The target is the sulfur carrier protein ThiS from Shewanella.

Target sequence: MIQITINQQLENINTNVVLTELLDNKGISHNSVALVVNQRIIPRSQWHEYVCQPNDNIEFFSAVAGG

Starting antibody Fv, with heavy (HC) and light (LC) chains each numbered sequentially: VH: EVKLQESGGGLVQPGGSLKLSCATSGFTFSYYWMYWVRQTPEKRLEWVAYIDDDGSSKYYPDTVKGRFTISRDNAKNTLYLQMSRLKSEDTAMYYCARLGIGLALDYWGQGTTVTVSS VL: DIVLTQSPSSLSASLGDTITITCHASQNINTRLSWYQQKPGNIPKLLIYKASTLQTGVPSRFSGSGSGTGFTLTISSLQPEDIATYYCQQSESGPLTFGGGTKLEIK

In silico complex, binder last:
């Protein structure tokens, strides 16, 4: 387990989780969000490669209302 | 240095068409969601369209849906807005803008004016 | 869509004053609110994001506060170059929406 922050909320996740898996686990459609990790835009093409690290600060923005 | 430059505005009759372009430089264009925002003569700011980083998802308000098409060419670092069946209420200054790390529109172009008048 | 209501719609103040502008959101937007300044004849410029974080190069006399549905932009020691229209904008949920603007004049 490592600890990260998602949209200002602390969460514990397994080690070696990539961003695509993180979004899948939260039920978030990949094409509906923009994603920022540690104040850096991570393009969708790189989400399958980015492994979440301890103390990562992750923010996402939903492109659709209610979505 | 981040730079955004709109072009393609002009005077057009109701029912006409225009295609706006936004040339970008100074950043990795393919990483960013992009917006078209217009400012009406009454100075209200309204979103017109936005598009995700690879162009696969595009979004419009009901007021322009079916008439406007946003697109991007990541190889040319250029954003587009195809406007058709233009109405007088489409008269505005049209800006392109980048969705930045603050989840805010951190860089804006200088704008291009579209005037729809008989 | 999330509606943002700014008040006042216009404001007249003296040099050196401290003034406040408010922005009310129709639903909880946490701290995902930005403020823009548009001087006459110019394009909008980002001042503040995430409710209270100053964009690089913005003078410290500008400050933002608030969370949830109520937000405030404060300008202390008002200067002549602060004549502008100020807009709030939310980024909690798409689509991004803007407030109606607050026009600031110096009397």
């Amino acid at each position: 387990m490592i600890q990260i922050t998602i949209n200002q909320q602390l969460e514990n996740i397994n080690t070696n989780v990539v961003l695509t898996e993180l979004l899948d686990n939260k039920g978030i459609s990949h094409n509906s969000v923009a994603l920022v990790v540690n104040q850096r835009i991570i393009p969708r093409s790189q989400w399958h490669e980015y492994v979440c690290q301890p103390n990562d600060n992750i923010e996402f923005f939903s492109a659709v209302a209610g979505g | 240095e981040v730079k955004l430059q709109e072009s393609g505005g002009g005077l057009v009759q109701p029912g006409g068409s225009l295609k706006l372009s936004c040339a970008t430089s100074g950043f990795t264009f393919s990483y960013y969601w992009m917006y078209w925002v217009r400012q009406t003569p009454e100075k209200r700011l309204e979103w017109v369209a936005y598009i995700d980083d690879d162009g696969s998802s595009k979004y419009y308000p009901d007021t322009v849906k079916g008439r406007f098409t946003i697109s991007r060419d990541n190889a040319k670092n250029t954003l587009y807005l195809q406007m058709s069946r233009l109405k007088s209420e489409d008269t505005a200054m049209y800006y392109c803008a980048r969705l930045g790390i603050g989840l805010a529109l951190d860089y804006w172009g200088q704008g291009t004016t579209v005037t729809v008048s008989s | 869509d999330i509606v943002l209501t700014q008040s006042p719609s216009s404001l007249s103040a003296s040099l050196g004053d401290t003034i406040t502008i408010t922005c009310h959101a129709s639903q909880n937007i946490n701290t995902r609110l930005s403020w823009y300044q548009q001087k006459p004849g110019n394009i909008p410029k980002l001042l503040i994001y995430k409710a209270s974080t100053l964009q690089t190069g913005v003078p410290s006399r500008f400050s933002g506060s608030g969370s949830g549905t109520g937000f405030t932009l404060t300008i202390s020691s008002l200067q002549p170059e602060d004549i502008a229209t100020y807009y709030c904008q939310q980024s909690e949920s798409g689509p991004l929406t803007f407030g109606g603007g607050t026009k600031l004049e110096i009397k």

All structures and outcomes here are computed predictions rather than laboratory measurements.

## Variant 1

Q: HC S56 hydrogen-bonds to target R44, and LC S91 rests against target F61. What does HC S56P + LC S91P do?

A: Predicted affinity falls sharply, and the starting design stays. The complex cannot be modelled reliably. Proline removes each hydroxyl and restricts the backbone, so either loop may lose its binding shape.

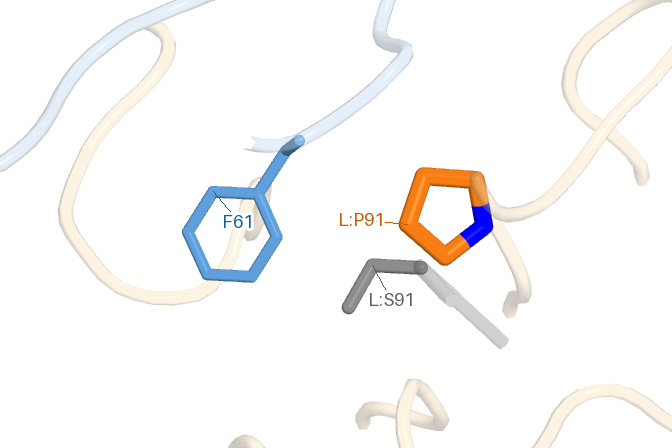
LC S91P is shown beside target F61, with the old side chain in gray, the new one in orange and the target in blue. Dashes in these pictures mark polar contacts in a single prediction; only those that persist from model to model count as bonds in the text.

## Variant 2

Q: HC Y31 touches target P43 and hydrogen-bonds to target Q46, while HC D52 forms a salt bridge with target R44. How does HC Y31M + HC D52T fare?

A: It brings a predicted loss, with no dependable binding geometry. Neutral threonine cannot keep the salt bridge, which is a plausible cause, though methionine may contribute.

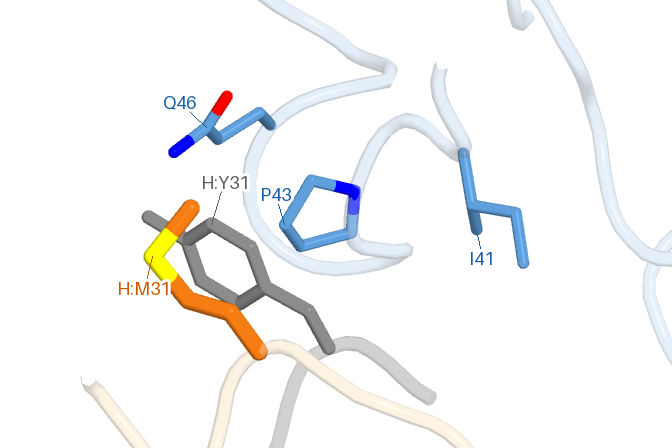
HC Y31M appears with target I41, P43 and Q46.

## Variant 3

Q: LC S91 contacts target F61, and LC G94 makes backbone-to-backbone hydrogen bonds with target S62 and A65. What follows from LC S91W + LC G94T?

A: The pair is predicted to be harmful, and its contacts are uncertain. Where two backbones meet this closely, bulky tryptophan or branched threonine may not fit.

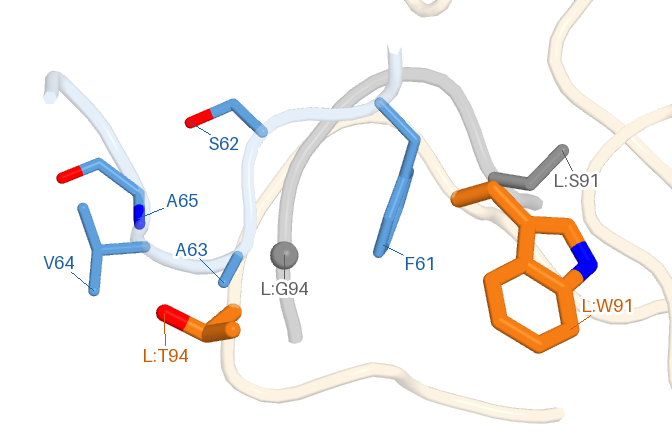
LC S91W + LC G94T is overlaid on the earlier pose beside target F61 through A65.

## Variant 4

Q: HC D53 hydrogen-bonds to the backbone of target R44, and LC E92 only grazes target F61. What happens with HC D53Y + LC E92Y?

A: Predicted affinity falls, and no clear placement emerges. Two acids become large aromatic residues, perhaps crowding the interface or weakening attraction to the positive target R44.

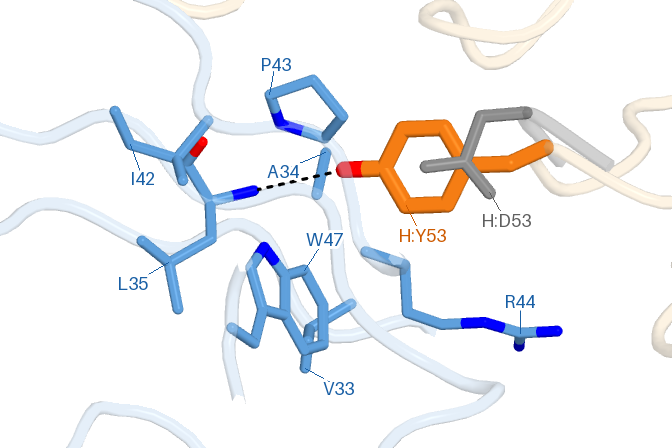
HC D53Y is shown among target residues including P43, R44 and W47.

## Variant 5

Q: HC S57 hydrogen-bonds to the backbone of target N31, and LC P95 just brushes target A65. What is the effect of HC S57W + LC P95I?

A: The predicted gain is large, making this the best design so far. HC W57 lies against target S32, V33, S62 and A63, while LC I95 meets target V64. The binder shifts, and among other changes HC W33 trades target V33 and A63 for target I41 and F61. Both new side chains probably bury more nonpolar surface, but their contributions cannot be separated.

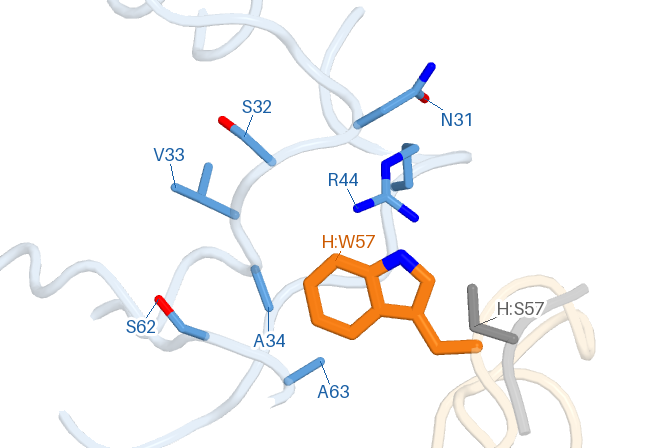
HC S57W is shown in an overlay with target residues including N31, S32, V33, S62 and A63.

## Variant 6

Q: In this updated design, HC L103 touches target V36, I41 and F61. LC S93 contacts target V64 and A65, hydrogen-bonding to the latter's backbone. How does HC L103Y + LC S93K compare?

A: A large predicted loss follows, without a trustworthy model of the complex. Tyrosine may be too big and polar for leucine's hydrophobic patch, and lysine may fit poorly in serine's place.

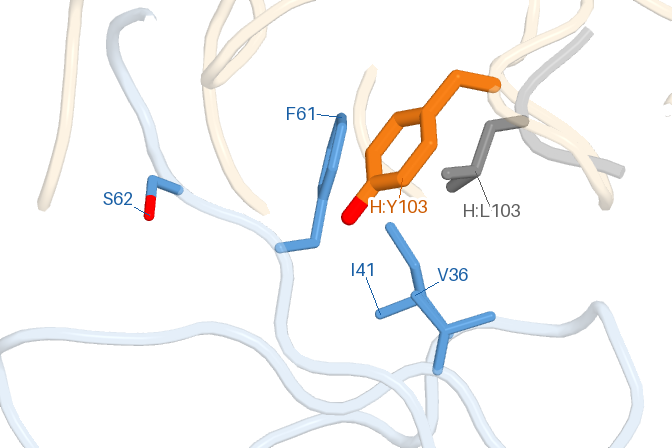
HC L103Y is overlaid on the earlier pose near target V36, I41, F61 and S62.

## Variant 7

Q: HC W57 spans target S32, V33, S62 and A63, while LC S93 sits against target V64 and A65. What comes of HC W57N + LC S93R?

A: Predicted affinity falls steeply, and the new contacts cannot be assigned. Asparagine probably covers too little of the two target loops. A long, positive side chain at LC 93 is again a suspect.

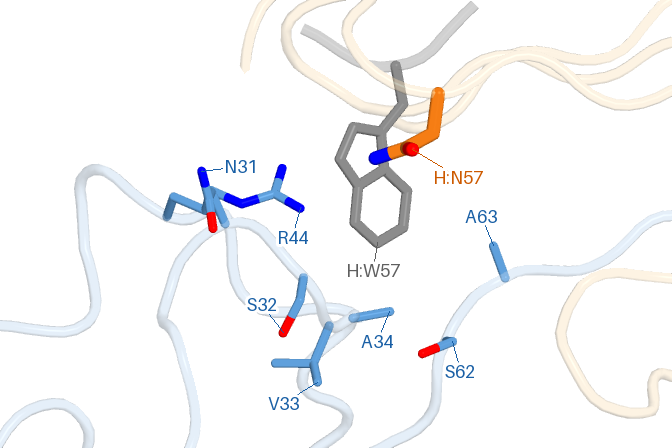
HC W57N appears with target residues including S32, V33, S62 and A63.

## Variant 8

Q: HC W33 contacts target A34, I41 and F61, and HC L99 also touches target F61. What does HC W33Y + HC L99V do?

A: It is predicted to be very harmful, leaving the binding geometry unresolved. Shorter valine may fail to reach target F61, or tyrosine's hydroxyl may be buried without a partner.

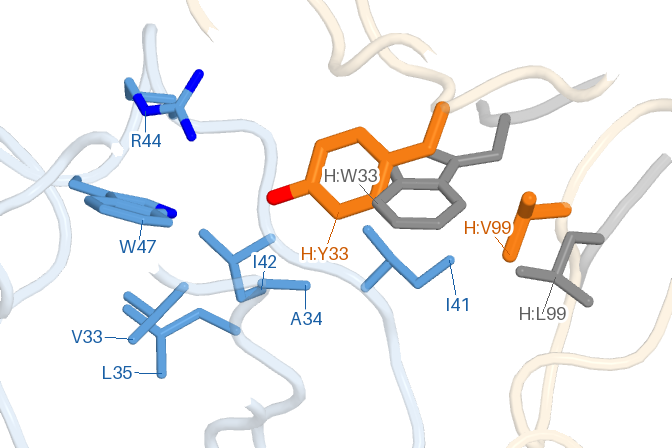
HC W33Y + HC L99V is shown with target residues including V33, A34 and I41.

## Variant 9

Q: HC Y50 leans on target A63 and hydrogen-bonds to its backbone, while LC I95 touches target V64. How does HC Y50P + LC I95M fare?

A: The result is a predicted loss. LC M95 still reaches target V64, and HC W33 picks up target A63, but HC P50 makes no lasting target contact. Losing the tyrosine's packing and hydrogen bond is the likeliest explanation.

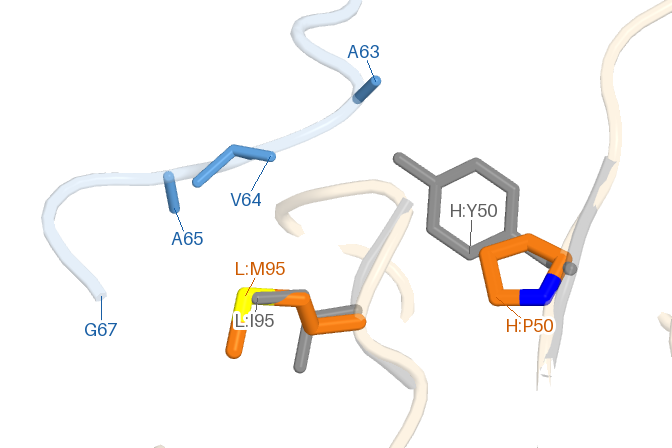
HC Y50P + LC I95M appears with target A63, V64, A65 and G67.

## Variant 10

Q: HC Y50 engages target A63, and HC I101 lies against target Q39 and R40. What happens with HC Y50I + HC I101T?

A: Predicted affinity falls a long way, and the binder has no reliable placement. Isoleucine, like proline, lacks tyrosine's ring hydroxyl, which may matter at target A63. Threonine may also offer too little nonpolar surface at HC 101.

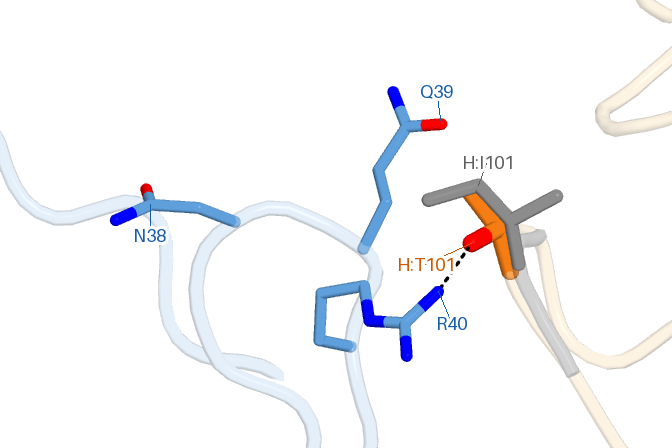
HC I101T is shown beside target N38, Q39 and R40.

## Variant 11

Q: HC W33 touches target A34, I41 and F61, and the LC G94 backbone now hydrogen-bonds with those of target S62 and A63. What follows from HC W33F + LC G94W?

A: There is a large predicted loss, with no dependable contacts to inspect. Tryptophan in place of glycine could disrupt the backbone pairing, although this variant alone cannot distinguish the two mutations.

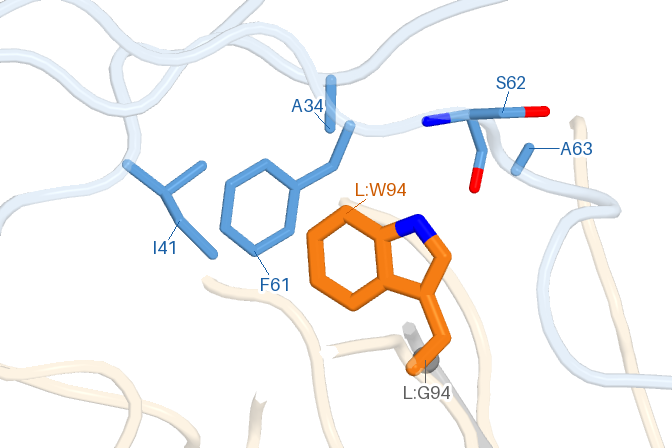
LC G94W appears with target residues including F61, S62 and A63.

## Variant 12

Q: HC Y31 contacts target P43 and Q46, hydrogen-bonding to the latter, and HC D53 now rests on target P43. How does HC Y31E + HC D53E compare?

A: Predicted affinity rises, and both mutations join the best design so far. HC E31 keeps the target P43 contact and a hydrogen bond to target Q46. HC E53 also touches target P43 and adds a hydrogen bond to the backbone of target R44. Glutamate's longer reach than aspartate may help, as may the extra negative charge near that arginine.

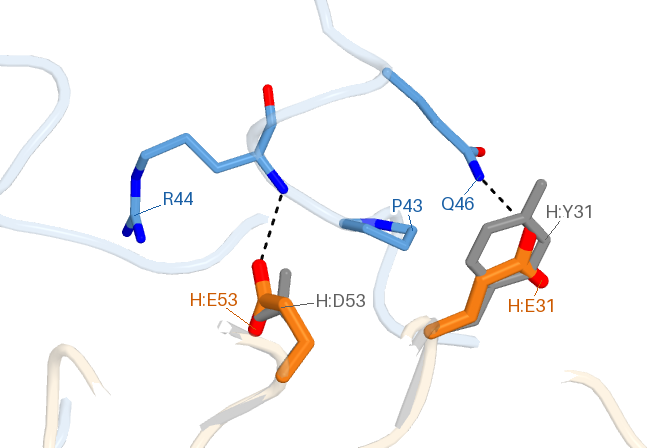
HC Y31E + HC D53E is shown with target P43, R44 and Q46.

## Variant 13

Q: HC W33 sits against target A34, I41 and F61, whereas HC K58 has no consistent target contact. What is the effect of HC W33F + HC K58I?

A: The pair is predicted to be helpful and is carried forward. HC F33 retains target I41 and F61, while HC I58 makes no steady contact either. HC W57 gives up target S32 and gains a hydrogen bond to the backbone of target N31. A local adjustment may be responsible, but the contacts do not clearly explain the gain. Since phenylalanine is tolerated here, LC G94W becomes the likelier problem in variant 11.

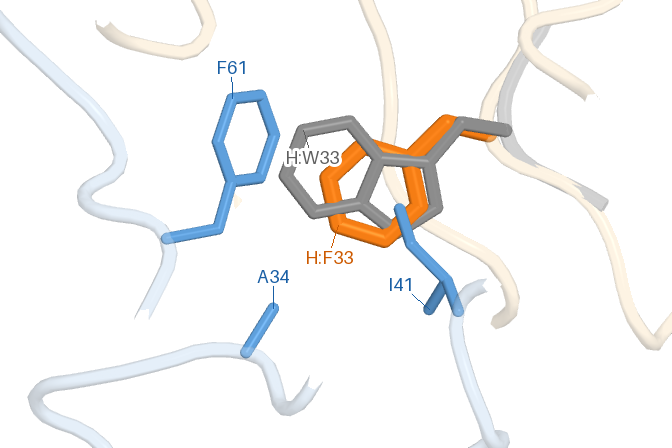
HC W33F appears beside target A34, I41 and F61.

## Variant 14

Q: HC L99 touches target F61. LC R32 forms a salt bridge with target E59 and hydrogen-bonds to the backbone of target F60. What does HC L99Y + LC R32F do?

A: Predicted affinity falls sharply, and the complex is poorly defined. Phenylalanine can supply neither of arginine's polar interactions. With both valine and tyrosine at HC 99 appearing in losses, leucine's shape may matter too.

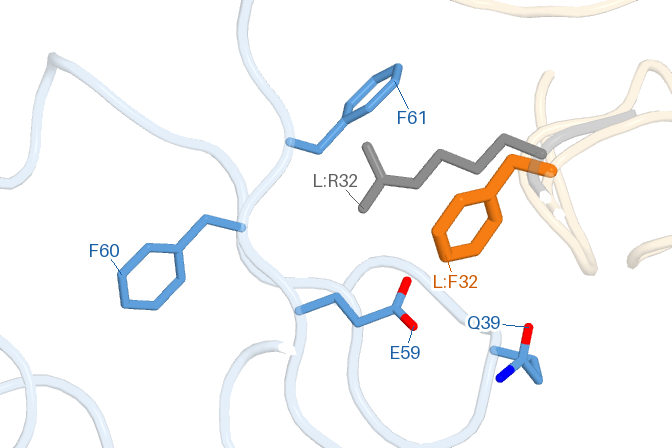
LC R32F is overlaid on the earlier pose near target Q39, E59, F60 and F61.

## Variant 15

Q: HC G100 lightly touches target Q39, and LC E92 scarcely reaches target F61. What comes of HC G100M + LC E92Q?

A: The predicted loss is large, so the best design so far stands. No reliable pose is found, and such faint original contacts do not explain the result. Glycine may permit a loop shape that methionine cannot adopt.

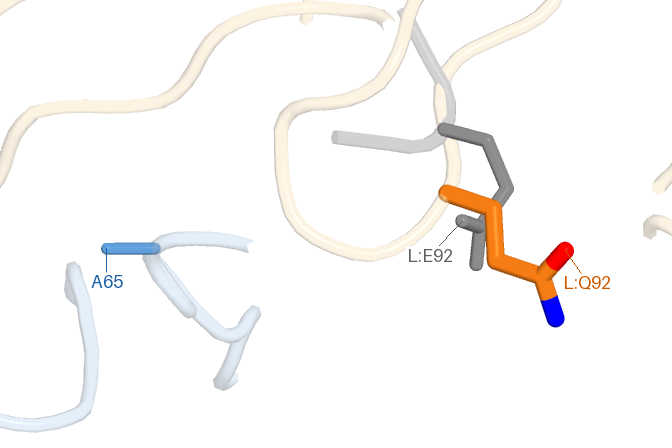
LC E92Q is shown with target A65.

## The resulting design

Variant 13 is the best overall, with a large predicted gain over the start. It carries HC Y31E + HC W33F + HC D53E + HC S57W + HC K58I + LC P95I.

Final sequence: VH: EVKLQESGGGLVQPGGSLKLSCATSGFTFSEYFMYWVRQTPEKRLEWVAYIDEDGSWIYYPDTVKGRFTISRDNAKNTLYLQMSRLKSEDTAMYYCARLGIGLALDYWGQGTTVTVSS VL: DIVLTQSPSSLSASLGDTITITCHASQNINTRLSWYQQKPGNIPKLLIYKASTLQTGVPSRFSGSGSGTGFTLTISSLQPEDIATYYCQQSESGILTFGGGTKLEIK

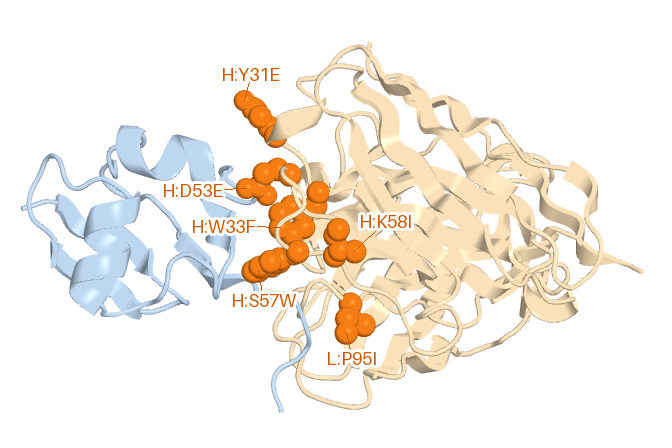
The whole complex shows the target in pale blue, the binder in pale orange and the side chains that differ from the start as orange spheres.

## What ThiS wants from a binder

The predictions favor hydrophobic cover over target V36, I41 and F61, supplied jointly by HC F33, L99 and L103. They also favor a broad aromatic residue at HC 57 bridging the target loops around V33 and S62, tyrosine at HC 50 against target A63, and isoleucines at LC 95 and HC 101 against target V64 and Q39/R40, respectively.

Around this core, the favored design matches charges and hydrogen bonds. Acidic HC E31, D52 and E53 engage target P43, R44 and Q46, while LC R32 pairs with target E59. Small LC S93 and G94 hydrogen-bond to the target backbone between S62 and A65.

Because mutations come in pairs, preferences at single positions remain inferences. With that limit, the predictions argue against bulk at LC 93, LC 94 or HC 100, proline at contacting positions, reshaping the leucines beside target F61, and removing the salt bridges to target R44 and E59.